Q: What is the starting design, and how does it sit on its target?

The target, an HK97 gp10 family phage protein from Micrococcales: MFDMSEVNELAQDLVKSEAKVRDEGKRIVKRGAMNVKRTARQMILASAGSRHPKWYPSSIDFDLDDDGLVAEVGPRLGKKQAFLGKILEYGTATNPPHPHMNPAADEEEPRMQEAVANMVKRALS

The starting binder, a nanobody: QVQLVESGGGLVQAGGSLRLSCAASGSIFSNGIAGWYRQAPGKQRELVAAILSTGYTFYADSVKGRFTISRDNAKNTVYLQMNSLKPGDTAVYYCNLDKPGYDEDSGYWGQGTQVTVSS

Predicted complex (target, then binder):
Amino acid sequence: MFDMSEVNELAQDLVKSEAKVRDEGKRIVKRGAMNVKRTARQMILASAGSRHPKWYPSSIDFDLDDDGLVAEVGPRLGKKQAFLGKILEYGTATNPPHPHMNPAADEEEPRMQEAVANMVKRALS
Amino acid sequence: QVQLVESGGGLVQAGGSLRLSCAASGSIFSNGIAGWYRQAPGKQRELVAAILSTGYTFYADSVKGRFTISRDNAKNTVYLQMNSLKPGDTAVYYCNLDKPGYDEDSGYWGQGTQVTVSS
């Protein structure tokens, strides 16, 4: 008769490892989104000033997808002055650009890549 | 542990210049956002200038064109060159290193250096 205890242990180890990776992945995505949001808000608050456009910085937020593995960061539809995002980022013929979303994302990318690499290392141990 | 030490503050007449320095002990600025903040009496601390690890710089509207932030990674030092100073620039200036993290944030502040601009 085949002893099933070793198979059950392997299956439990695989589930624990997969669950660990999934939970860490969700945490990394959320944390990276929060970091981009914070940096972008700092930049636009300094550059555009809290006076004009005074409500836009608070419109910058993030949303996670249903699985929590994809984030979008930027001005949230329905918030005051959120529609100014592209105008502020890229400027117009009469207004200079105030880049904030693109530089914030570029700043975070290597940190997020390092966090993912570290997660993989921990999962393999 | 990183310690930040500001220097270069003082009393200066309006229209004058000062150069602030922020020397870091230990770790370096390579993966963080270095910045200068200021706080005048009775006011909230405000961001004046920052330099991203990518080298991108940004400035408060009130100082744009007058102040320049720079970084010397070999000396672990961040600078703020302040030109065309106005009495409204009077404040305690703080150096900051912000390293957003995934397990924990690392953030470091200097003790501050007084800048006084007389009219």

A: The structures and binding outcomes here are all predicted, not measured. Numbering runs sequentially along each chain, without an antibody scheme.

The nanobody lies across a mostly helical surface. In CDR3, Y102 nestles among target I28, R31, M112 and A115, while D98, D103 and D105 form salt bridges with the target's arginines. In CDR2, L52, Y56 and F58 cover the patch around target M43, and S53 hydrogen-bonds to target E107. Framework residues reach target A46 and S47.

Q: Does the nanobody mutant F58K/G101E compromise binding relative to the running best, the starting design?

A: Yes, it is predicted to compromise it. K58 trades the ring's packing on target A46 for hydrogen bonds to target S47 and the P99 backbone. E101 loses glycine's backbone hydrogen bond to target R31, and neighbouring Y102 and D103 lose their bonds to target R27. The new polar contacts apparently cannot offset a loosened CDR3.

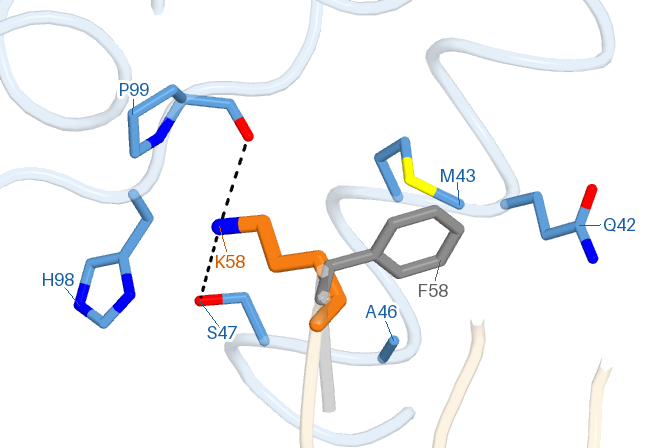
F58K near target M43, A46, S47 and P99, with the old side chain gray, the new one orange and target residues blue, as in all close-ups. Each close-up shows one of several predicted models, with close polar atoms joined by dashes; the discussion ignores those that don't recur across predictions.

Q: Does N31D/I33N undermine what the running best already does well?

A: Yes, it is predicted to undermine it badly, leaving no reliable pose. In CDR1, N31 has a backbone hydrogen bond to target R111, and I33 rests against target T39 and E107. Polar asparagine may replace that packing poorly, though either mutation could be responsible.

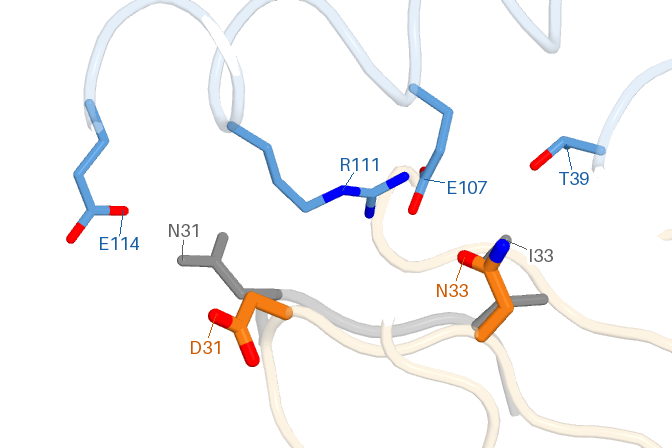
N31D/I33N near target T39, E107 and R111.

Q: What's the predicted effect of L52W/Y59R on binding?

A: Negative, and strongly so, with no dependable pose. Y59 only grazes the target, but L52 fits among target M43, P103 and E107, where tryptophan may be too bulky.

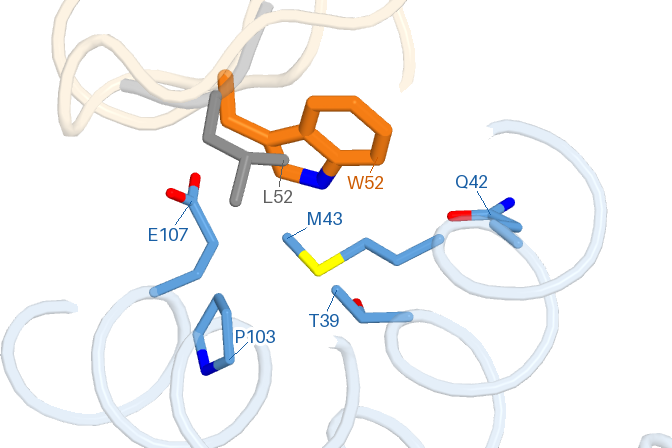
L52W near target M43, P103 and E107.

Q: Where does P100Q/G101W stand relative to the running best?

A: Far behind in the prediction, without a convincing pose. P100 lies against target N35, R38 and R111, and G101 bonds to target R31 through its backbone. Replacing both proline and glycine could reshape the loop.

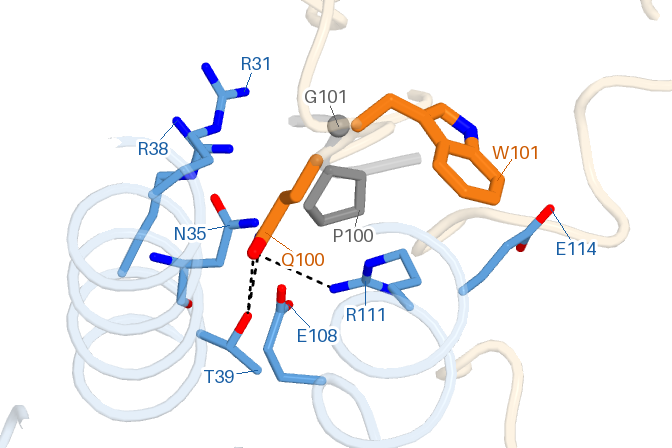
P100Q/G101W near target R31, N35, R38 and R111.

Q: Does Y102F/E104D bind more tightly than the running best?

A: No, it is predicted to bind far less tightly, and its placement is uncertain. F102 lacks the hydroxyl that bonds to target E108, and D104 shortens a residue that only brushes target R31. The contacts do not establish why such modest changes cost so much.

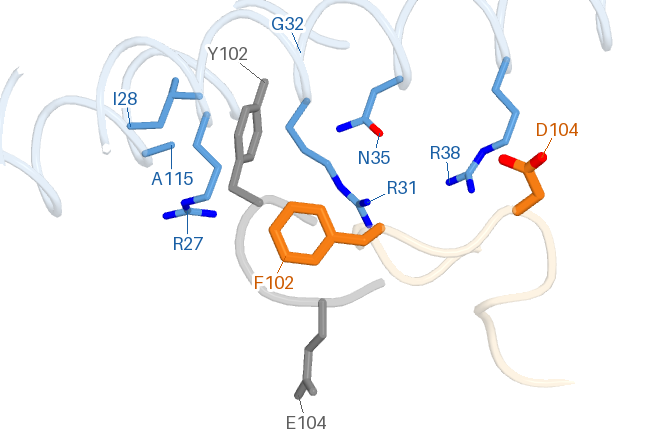
Y102F/E104D laid onto the earlier design's pose, near target R27, I28, R31 and A115.

Q: Describe how K99R/P100K binds compared with the running best.

A: It is predicted to bind more tightly and becomes the running best. Position 99 has no lasting target contact before or after. K100 keeps proline's packing on target N35 and R38, gives up that on R111, and adds hydrogen bonds to target N35, T39 and Q42. Unlike proline, lysine can donate hydrogen bonds, which plausibly suits this polar stretch, although both mutations arrive together.

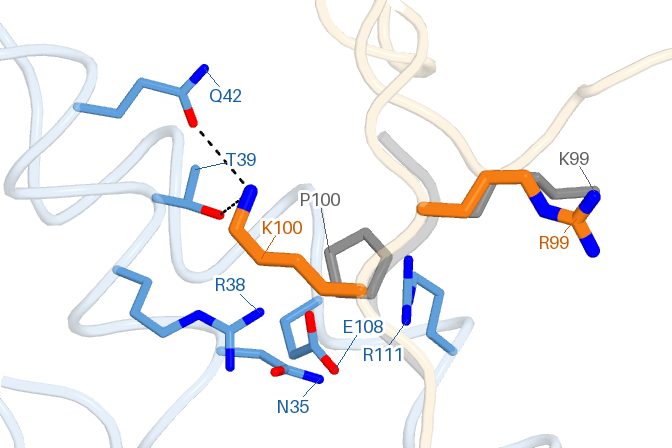
K99R/P100K near target N35, R38, T39 and Q42.

Q: Does D98E/G101T compromise binding relative to the running best?

A: Yes, the prediction is weaker binding. D98 by now only skims target Q42, and E98 makes no consistent contact. T101 loses the backbone bond to target R31, while K100 loses its backbone bond to target N35 and its packing on R38 and T39. A branched side chain may distort a turn that glycine accommodates.

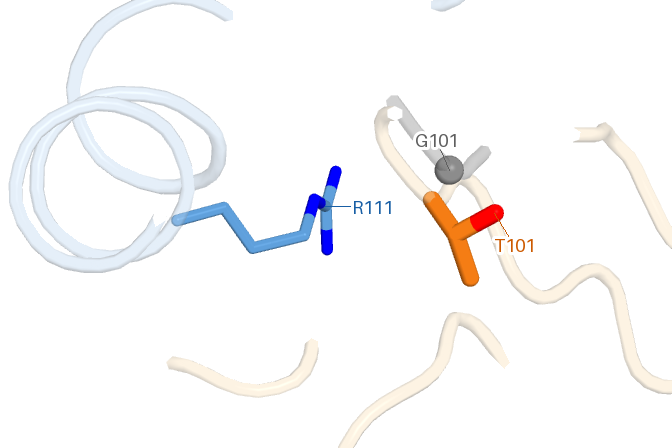
G101T near target R111.

Q: Does L52Q/S53F undermine what the running best does well?

A: Yes, severely, according to the prediction, and no clear pose emerges. Glutamine makes L52's largely nonpolar contact polar, and phenylalanine removes the S53 hydroxyl that bonds to target E107. Either could unsettle CDR2.

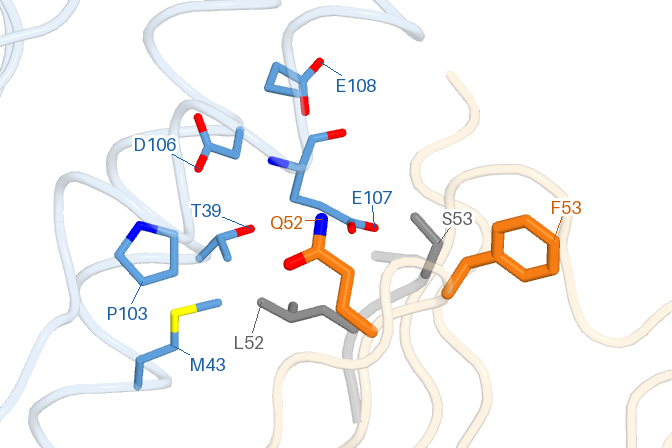
L52Q/S53F laid onto the earlier design's pose, near target M43, P103 and E107.

Q: What's the expected effect of G32N/L52R?

A: Negative, by a wide margin, with no trustworthy pose. Binder G32 hardly meets target E107. Arginine at 52 might in principle pair with that glutamate, but it also brings a long, charged chain to where leucine meets target M43 and P103.

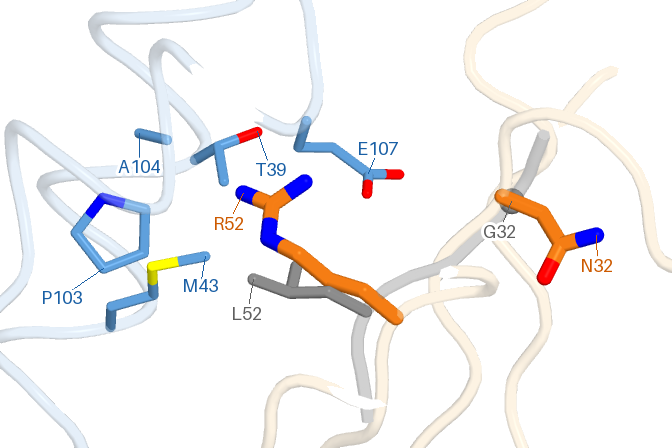
G32N/L52R laid onto the earlier design's pose, near target M43, P103 and E107.

Q: Where does L52I/Y102Q stand relative to the running best?

A: It is predicted to fall far behind, with its pose unresolved. Isoleucine keeps position 52 nonpolar but branches differently. Glutamine removes the ring that spreads across target I28, M112 and A115. That looks like the larger loss, but the pair cannot be separated.

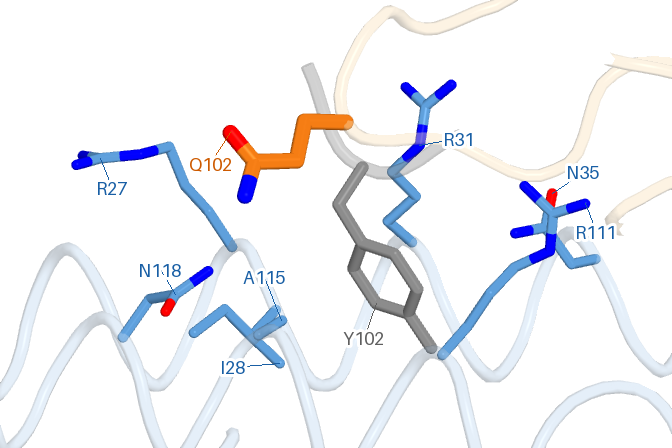
Y102Q near target I28, R31, R111 and A115.

Q: Does N31Y/K100P bind more tightly than the running best?

A: No, less tightly in the model. Binder position 31 only grazes target R111 either way. Proline's return restores its old packing and the D98 salt bridge to target R38, but removes the hydrogen bonds to target N35, T39 and Q42. This supports a role for K100, though N31Y may contribute.

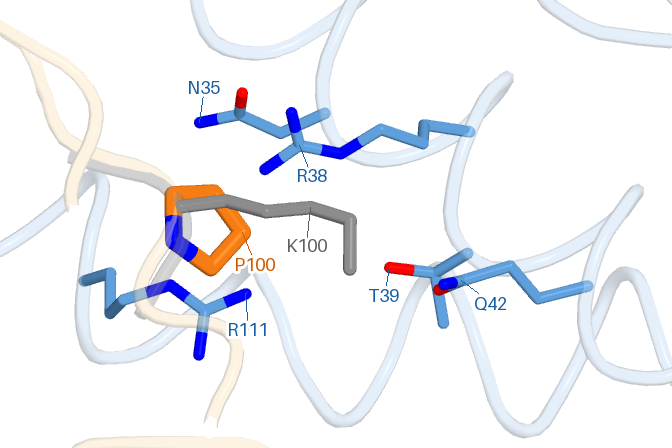
K100P near target N35, R38, T39, Q42 and R111.

Q: Describe how L52A/D105Q binds compared with the running best.

A: It is predicted to bind much more weakly. A52 still touches target E107 but no longer reaches M43 or P103. Neutral Q105 swaps salt bridges with target R31 and R38 for a hydrogen bond to N35. Binder S53 and T54 gain hydrogen bonds, apparently too little to replace the lost packing and charge pairing.

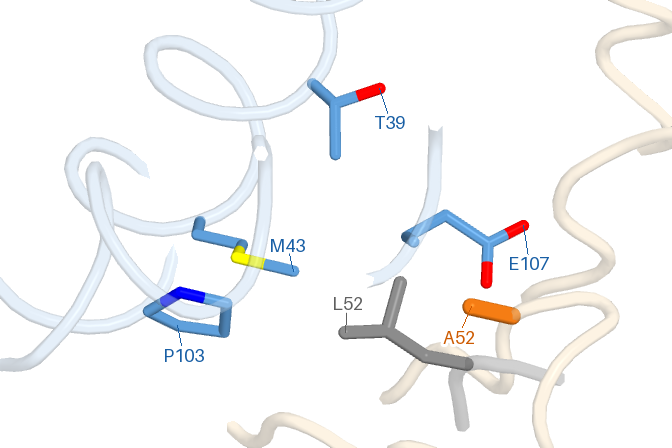
L52A near target M43, P103 and E107.

Q: Does G32F/T57S compromise binding relative to the running best?

A: No, it's a predicted improvement, and both mutations carry forward. Neither F32 nor S57 makes sustained contact with the target, and binder R99 now sits near the like-charged target R111. The contacts do not explain the gain.

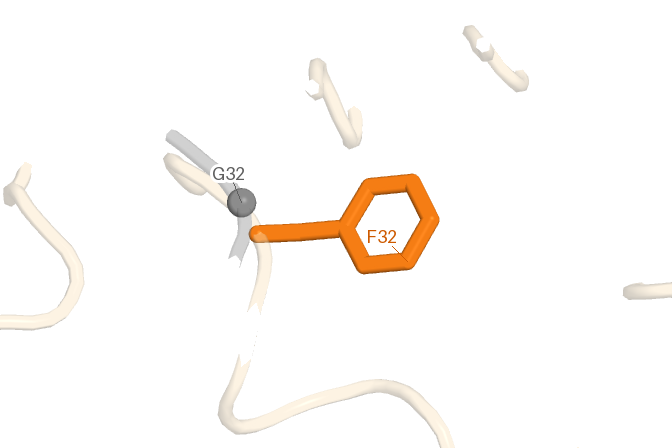
G32F, with no target residue close enough to be drawn.

Q: Does S53T/Y102F undermine what the running best does well?

A: No, it is predicted to build on it and becomes the running best. T53 keeps serine's hydrogen bonds to target E107 and adds packing, plausibly through its methyl group. F102 loses contact with target G32 and E108 but stays against I28, R31, R111, M112 and A115. Binder K100 gains a backbone bond to target R111.

The tyrosine hydroxyl is therefore dispensable here. The earlier Y102F/E104D result may reflect E104D or the different surrounding sequence.

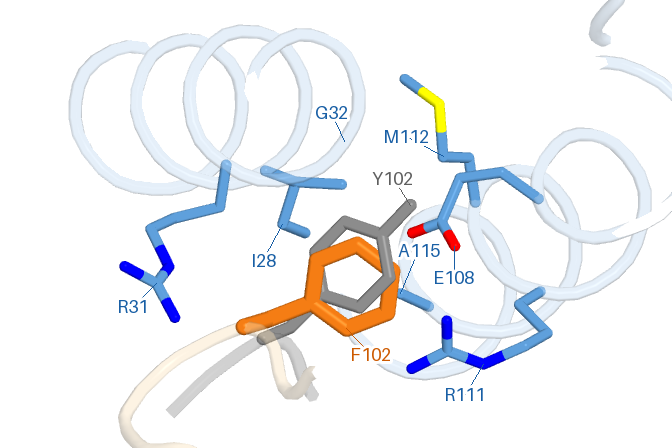
Y102F near target I28, R31, E108, R111, M112 and A115.

Q: What's the predicted effect of T53S/T54V?

A: Negative. S53 keeps its hydrogen bonds to target E107 but loses the packing there, and binder I33 loses its hold on E107 too. V54 retains a backbone bond to that glutamate and adds packing, while K100 gains contacts with target T39 and Q42. The result fits a preference for threonine at 53, without clearing V54.

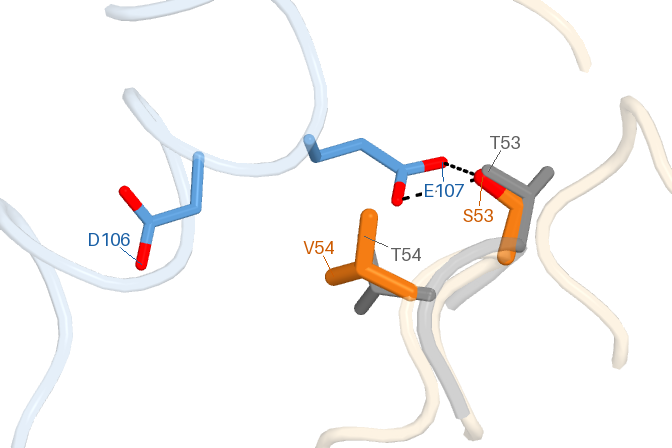
T53S/T54V near target D106 and E107.

Q: Where does L52N/T53H stand relative to the running best?

A: Far behind, as modelled, and with no settled pose. Asparagine replaces the leucine lying against target P103 and E107, and histidine puts a ring where a small hydroxyl side chain meets E107. Both may spoil a close fit.

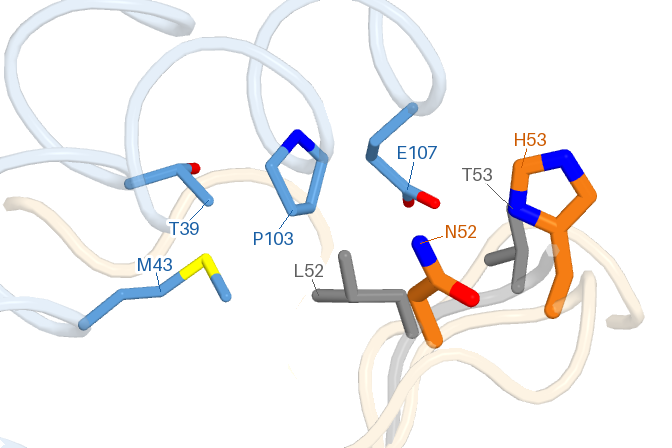
L52N/T53H laid onto the earlier design's pose, near target M43, P103 and E107.

Q: Does K100Y/G101A bind more tightly than the running best?

A: No, the prediction is far weaker binding. Y100 only brushes target N35 and R38, giving up lysine's hydrogen bonds. A101 touches target N35 but loses glycine's backbone bonds to R31 and N35, and F102 loses its bond to target R27. A new salt bridge from binder D61 to target R51 seems small compensation.

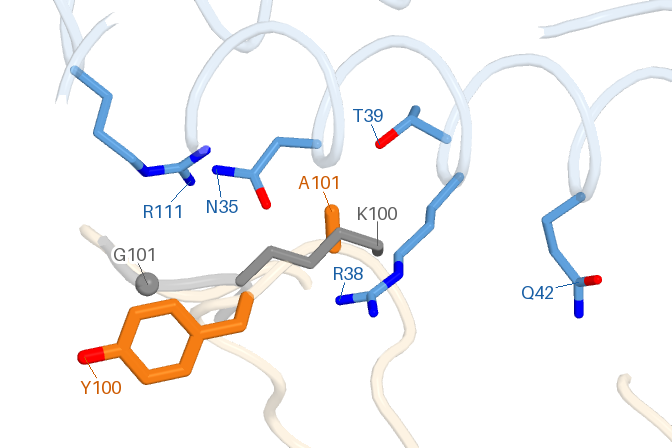
K100Y/G101A near target N35, R38, T39 and R111.

Q: Describe how F58V/R99F binds compared with the running best.

A: It is expected to bind far more weakly, and no credible pose appears. Valine is probably too short to cover target Q42, M43 and A46 as F58 does. F99 removes a like charge near target R111, but any benefit is not evident in this pair.

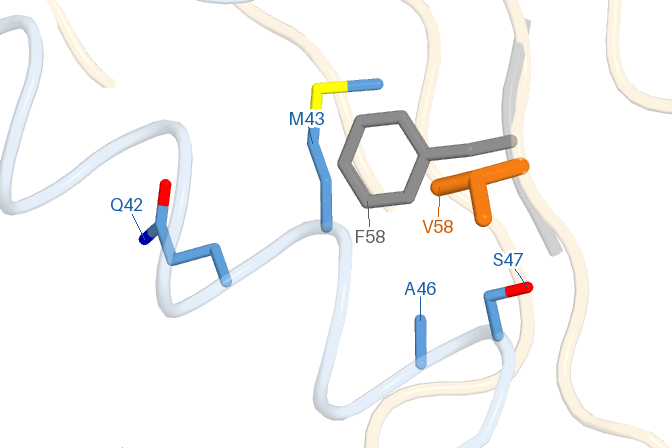
F58V near target Q42, M43, A46 and S47.

Q: Which design comes out best overall?

A: The one carrying G32F/S53T/T57S/K99R/P100K/Y102F. It is predicted to bind far better than the start, with a confidently modelled interface.

Its sequence: QVQLVESGGGLVQAGGSLRLSCAASGSIFSNFIAGWYRQAPGKQRELVAAILTTGYSFYADSVKGRFTISRDNAKNTVYLQMNSLKPGDTAVYYCNLDRKGFDEDSGYWGQGTQVTVSS

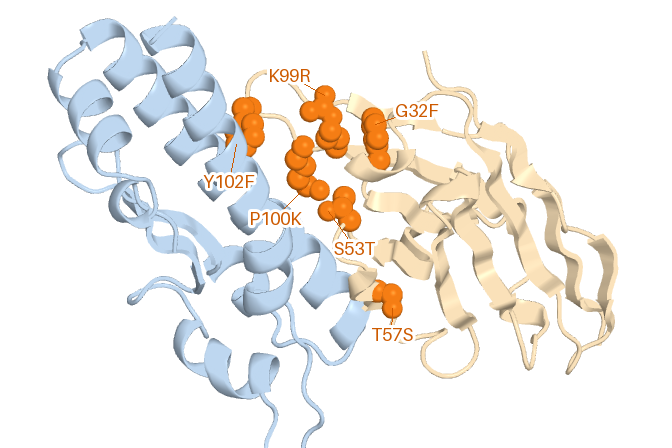
The final complex, with the target pale blue, the binder pale orange and side chains that differ from the start as orange spheres.

Q: What does this target want from a binder?

A: With mutations always paired, single-position preferences are inferences. In CDR3, the predictions favor an aromatic ring at 102 against target I28, M112 and A115, glycine at 101 for close backbone contact, and lysine at 100 along target N35, R38 and T39. Aspartates at 103 and 105 complement target R27, R31 and R38.

In CDR2, they favor leucine at 52 against target P103, a small hydroxyl side chain at 53, preferably threonine, for target E107, and rings at 56 and 58 over target M43. Binder I33 adds packing on E107, and framework Y37, D61 and K64 hold target Q42, A46 and S47. F32, S57 and R99 accompany gains without a clear contact explanation.

The predictions argue against replacing L52 or G101, since every such mutant falls behind. They also discourage bulky residues at 53, losing the ring at 58 or 102, and neutralizing D105.